The binder covers a largely helical face of an archaeal ParE toxin, from the type II toxin-antitoxin system parDE. Hydrophobic side chains from the helices and a neighbouring strand form a patch there, bordered by polar and charged residues.

Target sequence: MTSIIPDYMPYGVEITETAKKELKRFNSEILQHFSKKVEKIRSNPKVFGKPLRSEYFGIWEYYFEKRFRILFKIDESRNIIVIVGIKHKDWF

Starting antibody Fv: VH: EVQLQQSGPELVKPGASVKMSCKASGYDITRYIMHWNKQSHGKSLEWIGYIITRLELDGYNHKFKGKATLTVDKSSSTAYMDVRTLTSEDSAVYYCGRSDDSYLEYWGQGTTLTVSS VL: DVLMTQTPLSLPVSLGDQASISCRSSQTLLSSNGHYLLEWYLQKPGQSPKLLIYKASNRASGVPDRFSGSGSGTDFTLKISRVEAEDLGVYYCFQNNYFPPTFGGGTKLEIK

Numbering is sequential along each chain, and binder residues are marked heavy or light. All structures and effects on binding come from computational prediction, not measurement.

## Step 1: heavy 57 and 101

With isoleucine in place of heavy Leu57 (CDR-H2) and glutamate in place of heavy Asp101 (CDR-H3), predicted binding is improved. The isoleucine keeps the contact with target Lys20 and trades target Leu23 for Ile15, on the strand. The aspartate's salt bridge to target Lys36 gives way to faint contact with Gln32 and Lys36. Strand packing may explain the gain, but neither mutation is tested alone. Both carry forward in the incumbent, the best design so far.

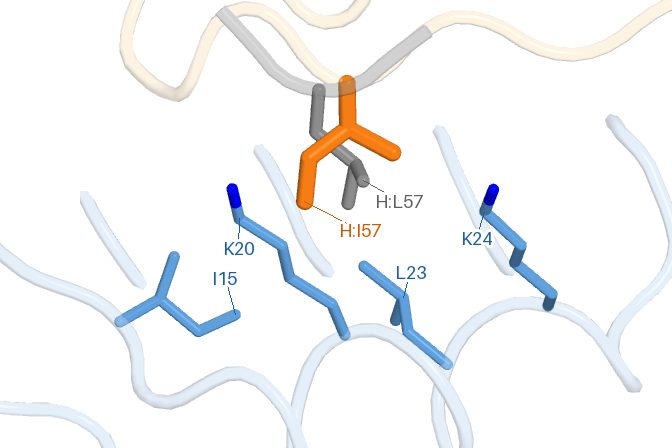
Isoleucine in place of heavy Leu57 near target Ile15, Lys20, Leu23 and Lys24, with the old side chain gray, the new orange and the target blue. Each close-up shows one of several predicted models, with close polar atoms joined by dashes; a bond that most other predictions lack is treated as absent in the text.

## Step 2: heavy 99

Leucine in place of heavy Ser99 (CDR-H3) comes out behind in the prediction. Serine hydrogen-bonds to target Gln32, which leucine only grazes. Heavy Glu101 gains contact with target Lys36, but heavy Asp100 loses its salt bridge to that lysine. In this setting, the lost polar bonds appear to go uncompensated.

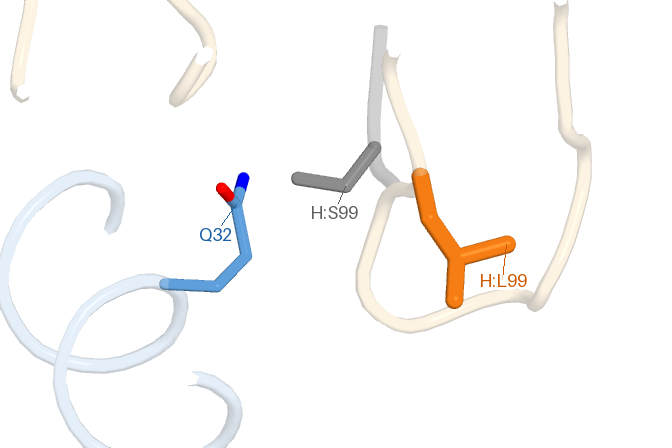
Leucine in place of heavy Ser99, beside target Gln32.

## Step 3: heavy 54, 99 and 101

Glutamine in place of heavy Arg54 (CDR-H2), with threonine in place of both heavy Ser99 and heavy Glu101, reduces predicted binding. In the incumbent, the arginine lies against target Val13 and pairs with Glu39, the serine bonds to target Gln32, and the glutamate makes little contact. The variant cannot be placed reliably, so blaming the missing charge is conjecture.

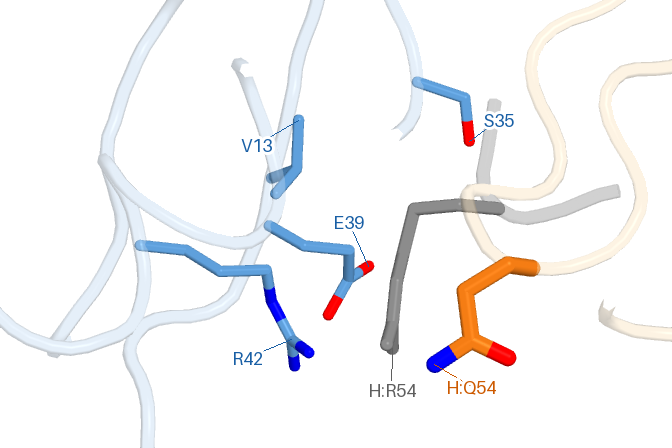
Glutamine in place of heavy Arg54, with target Val13, Ser35, Glu39 and Arg42.

## Step 4: heavy 31, light 32 and 99

Leucine in place of heavy Arg31 (CDR-H1), threonine in place of light Ser32 (CDR-L1) and leucine in place of light Phe99 (CDR-L3) greatly improve predicted binding. Heavy Leu31 rests against target Glu39, which arginine only brushed. Light Leu99 contacts target Arg25, Phe26 and Asn27, where phenylalanine reached only Asn27. Light Thr32 stays peripheral, skimming target Arg67 instead of Glu65 and Lys66. The leucines plausibly fit better, though the credit belongs to the set, and all three join the incumbent.

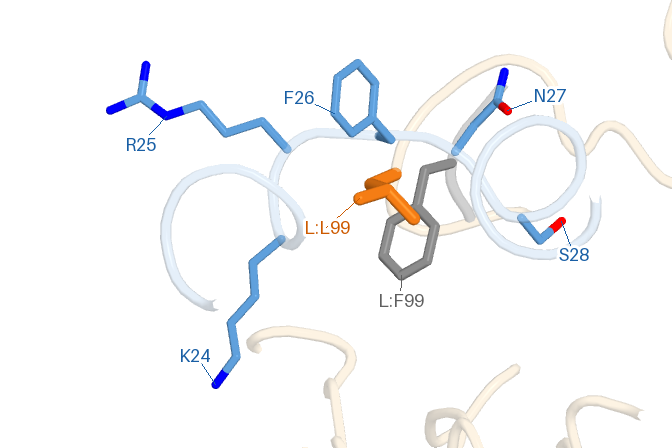
Leucine in place of light Phe99, along target Lys24 through Ser28.

## Step 5: heavy 54 and 101, light 35

Lysine in place of heavy Arg54, aspartate in place of heavy Glu101 and asparagine in place of light His35 (CDR-L1) have a strongly negative predicted effect. Lysine keeps the salt bridge to target Glu39 but loses arginine's packing against Val13 and Arg42. Either acid at heavy 101 pairs with target Lys36 here, while light 35 loses a faint contact with target Glu29. Heavy Leu55 also leaves target Ile15, and heavy Asp100 loses its bridge to target Lys36. Conserving charge seems insufficient.

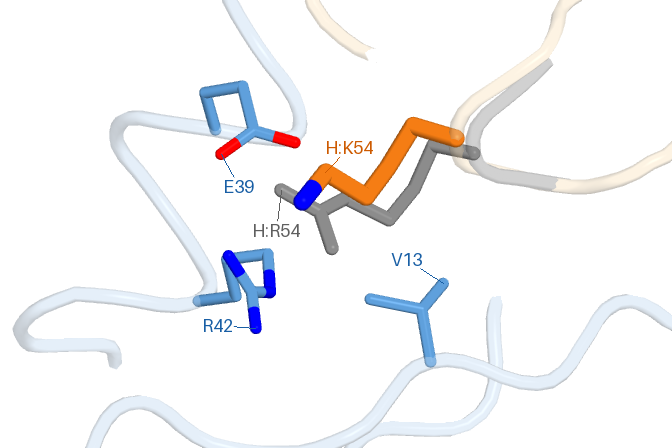
Lysine in place of heavy Arg54, with target Val13, Glu39 and Arg42.

## Step 6: heavy 50

Valine in place of heavy Tyr50 (CDR-H2) leaves predicted binding essentially unchanged. The smaller side chain gives up most of the contact with target Leu31. Perhaps in compensation, heavy Ile52 meets target Phe34 and light Asn96 gains a backbone hydrogen bond with target Asn27. The incumbent keeps tyrosine.

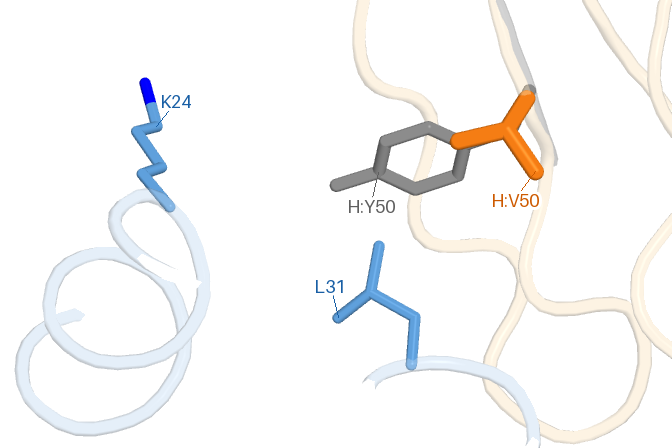
Valine in place of heavy Tyr50, near target Lys24 and Leu31.

## Step 7: heavy 31 and 33

Phenylalanine in place of heavy Leu31 and threonine in place of heavy Ile33, both in CDR-H1, are predicted to destabilize the complex substantially. Phenylalanine retains the contact with target Glu39. Threonine hydrogen-bonds to target Gln32, but isoleucine offered a backbone bond there plus packing against target Leu31 and Gln32. Losing that nonpolar cover is the likelier cause, although it is not isolated.

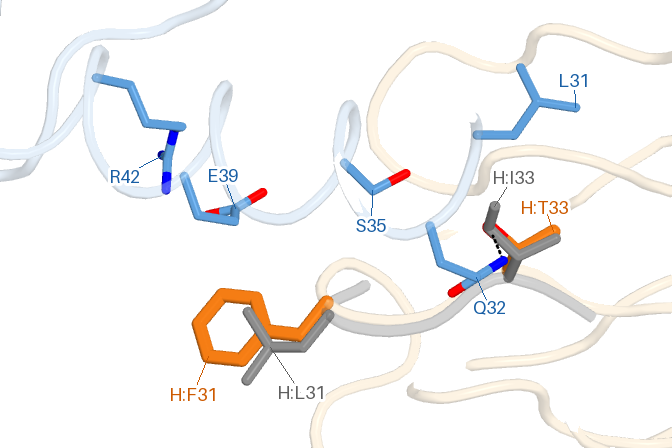
Phenylalanine in place of heavy Leu31 and threonine in place of heavy Ile33, near target Leu31, Gln32 and Glu39.

## Step 8: heavy 32

Proline in place of heavy Tyr32 (CDR-H1) comes out far behind in the prediction. Both residues merely graze target Gln32, so direct contacts explain little. Heavy Asp100 exchanges its salt bridge to target Lys36 for a backbone hydrogen bond, and heavy Ser99 gains a backbone bond with target Gln32. Proline's rigid backbone, or the missing aromatic ring, may disturb the adjoining loops.

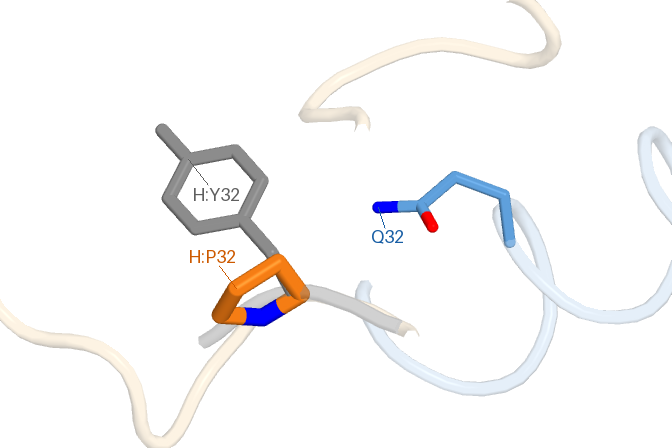
Proline in place of heavy Tyr32, beside target Gln32.

## Step 9: heavy 55 and 99, light 31

With aspartate in place of heavy Leu55 (CDR-H2), glutamine in place of heavy Ser99 and tyrosine in place of light Ser31 (CDR-L1), the design is expected to be a much weaker binder. In the incumbent, the leucine nestles among target Val13, Ile15 and Phe34, heavy Ser99 bonds to target Gln32, and light Ser31 skims target Glu29. No dependable arrangement emerges for the variant, but burying a carboxylate in that hydrophobic patch would probably be costly.

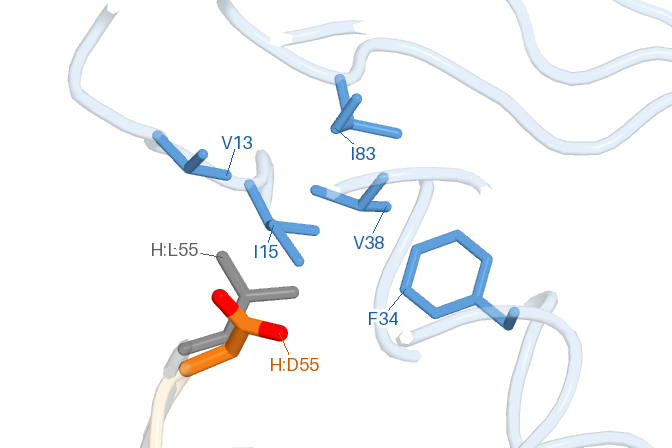
Aspartate in place of heavy Leu55, with target Val13, Ile15, Phe34, Val38 and Ile83.

## Step 10: heavy 31, 52 and 102

Isoleucine in place of heavy Leu31, leucine in place of heavy Ile52 (CDR-H2) and arginine in place of heavy Ser102 (CDR-H3) reduce predicted binding. Heavy Ile31 adds backbone hydrogen bonds with target Gln32 and Ser35, and heavy Leu52 settles against that serine. However, arginine loosens the contact with target Glu29, heavy Leu55 leaves target Val13 and Ile15, and heavy Ile57 also leaves target Ile15. Gains on the helix apparently fail to repay these losses.

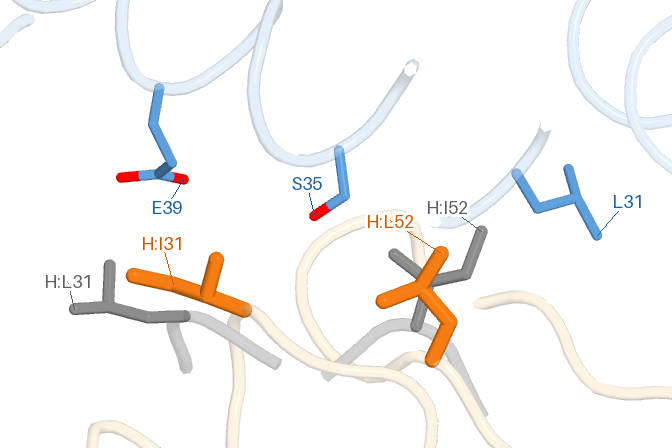
Isoleucine in place of heavy Leu31 and leucine in place of heavy Ile52, near target Leu31, Ser35 and Glu39.

## Step 11: heavy 54

For glutamate in place of heavy Arg54, the predicted effect is strongly negative. Arginine pairs with target Glu39 and lies against Val13 and Arg42, despite the latter's like charge. Glutamate pairs with target Arg42 instead, faces the like charge of Glu39 and loses the packing. An alternative salt bridge seems a poor substitute for arginine's combined charge and reach.

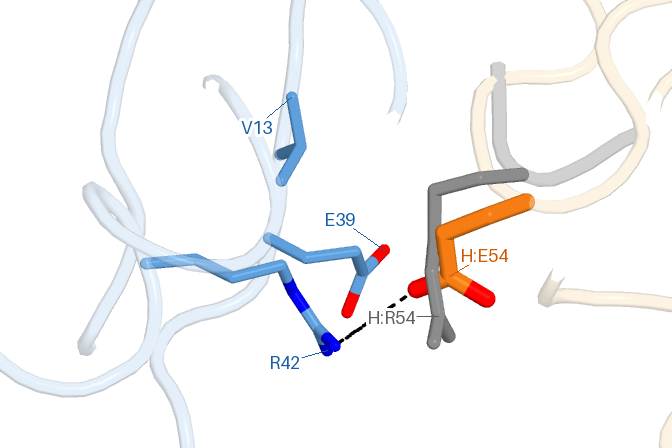
Glutamate in place of heavy Arg54, with target Val13, Glu39 and Arg42.

## Step 12: heavy 33 and 35, light 99

Threonine in place of heavy Ile33, serine in place of heavy His35 (CDR-H1) and serine in place of light Leu99 sharply reduce predicted binding. The isoleucine covered target Leu31 and Gln32, the histidine brushed target Ser28, and the leucine spanned target Arg25 to Asn27. The new geometry is too uncertain to read, though small polar replacements presumably offer less packing surface.

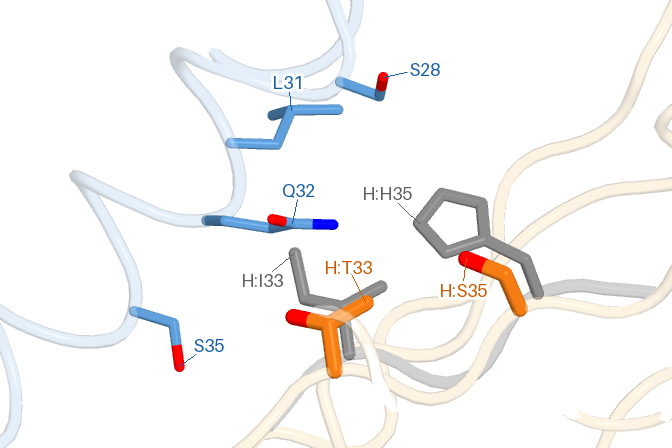
Threonine in place of heavy Ile33 and serine in place of heavy His35, near target Ser28, Leu31, Gln32 and Ser35.

## Step 13: heavy 99

Leucine in place of heavy Ser99 comes out ahead in the prediction and enters the incumbent. The hydrogen bond to target Gln32 is replaced by packing against target Ser28, a contact absent when the same mutation fell behind in step 2. The backgrounds differ only by the step 4 mutations, which may position the binder so that leucine finds a partner.

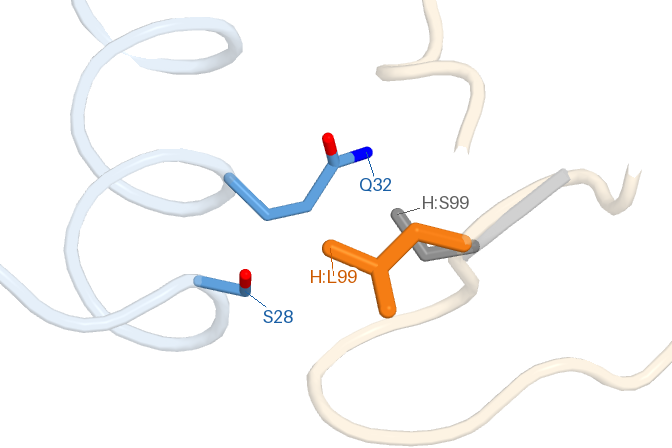
Leucine in place of heavy Ser99, with target Ser28 and Gln32.

## Step 14: heavy 54 and 57, light 96

Tyrosine in place of heavy Arg54, leucine in place of heavy Ile57 and serine in place of light Asn96 (CDR-L3) are predicted to destabilize the complex greatly. Tyrosine contacts target Val13, Val38 and Glu39 and bonds to the Ser35 backbone, but forms no salt bridge. Leucine keeps target Lys20 while trading Ile15 for Leu23 and Lys24. Light 96 remains marginal, so the lost bridge and strand contact are the likelier causes.

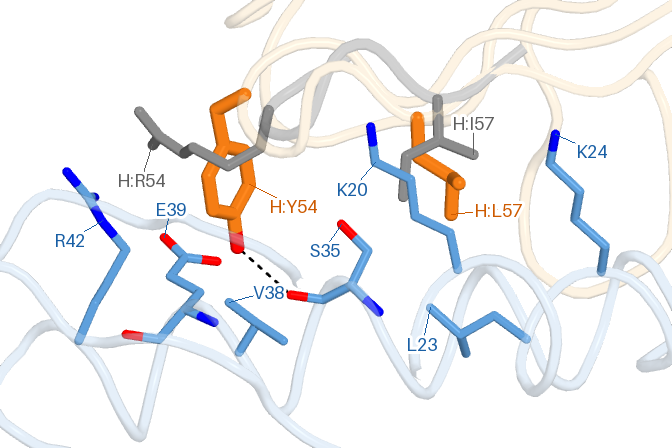
Tyrosine in place of heavy Arg54 and leucine in place of heavy Ile57, near target Lys20, Leu23, Val38 and Glu39.

## Step 15: heavy 102, light 55 and 96

Lysine in place of heavy Ser102, asparagine in place of light Lys55 (CDR-L2) and serine in place of light Asn96 are expected to give a weaker binder. All three positions lose touch with target Glu29, which the heavy serine contacted closely and the other two faintly. As in step 10, a long cation at heavy 102 forms no salt bridge with it, suggesting that fit matters more than charge here.

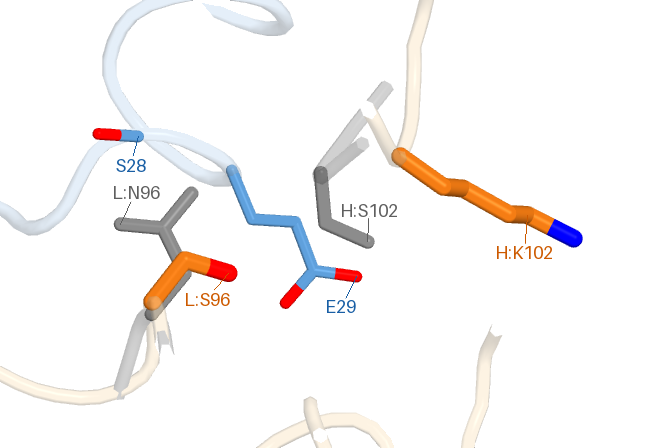
Serine in place of light Asn96 and lysine in place of heavy Ser102, near target Ser28 and Glu29.

## Step 16: heavy 52

Phenylalanine in place of heavy Ile52 has a negative predicted effect. Isoleucine has only glancing contacts, whereas the ring presses against target Leu31, Gln32 and Ser35. Other gains include a salt bridge from heavy Glu56 to target Lys20. Yet heavy Leu31, Arg54 and Leu55 lose packing against target Glu39, Arg42 and Val13, respectively, so the added bulk may shift the binder off that end of the site.

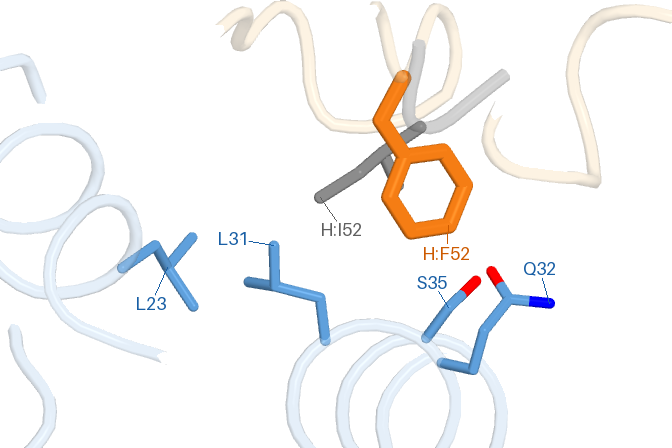
Phenylalanine in place of heavy Ile52, with target Leu23, Leu31, Gln32 and Ser35.

## What the predictions favor

The best design is the incumbent from step 13, predicted to bind far better than the start, with a confidently modelled interface. It carries heavy Leu31, Ile57, Leu99 and Glu101, and light Thr32 and Leu99.

Final sequence: VH: EVQLQQSGPELVKPGASVKMSCKASGYDITLYIMHWNKQSHGKSLEWIGYIITRLEIDGYNHKFKGKATLTVDKSSSTAYMDVRTLTSEDSAVYYCGRLDESYLEYWGQGTTLTVSS VL: DVLMTQTPLSLPVSLGDQASISCRSSQTLLSTNGHYLLEWYLQKPGQSPKLLIYKASNRASGVPDRFSGSGSGTDFTLKISRVEAEDLGVYYCFQNNYLPPTFGGGTKLEIK

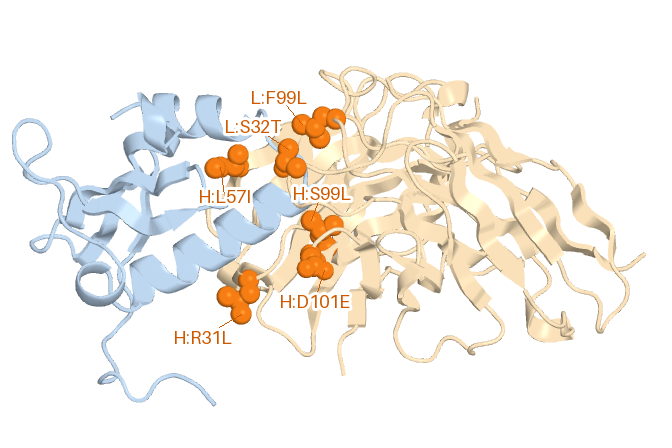
The final complex, with the target pale blue, the binder pale orange and side chains that differ from the start as orange spheres.

The predictions favor aliphatic side chains at the main contacts: heavy Leu55 and Ile57 over the patch of target Val13, Ile15 and Phe34, heavy Ile33 on target Leu31 and Gln32, heavy Leu31 against target Glu39, and light Leu99 by the loop around target Phe26. These preferences are inferred from combined mutations. Heavy 54 does best as arginine, which both packs and pairs with target Glu39, although only glutamate is compared with it in isolation. Leucine at heavy 99 helps in the background where it reaches target Ser28. A small residue appears to suit heavy 102 beside target Glu29, while heavy 50 tolerates valine.

The predictions disfavor proline at heavy 32, phenylalanine at heavy 52 and glutamate at heavy 54, and less certainly polar residues at heavy 33 or 55 and long cations at heavy 102. They also weigh against adding helix contacts at the cost of the grip of CDR-H2 on the target's strand.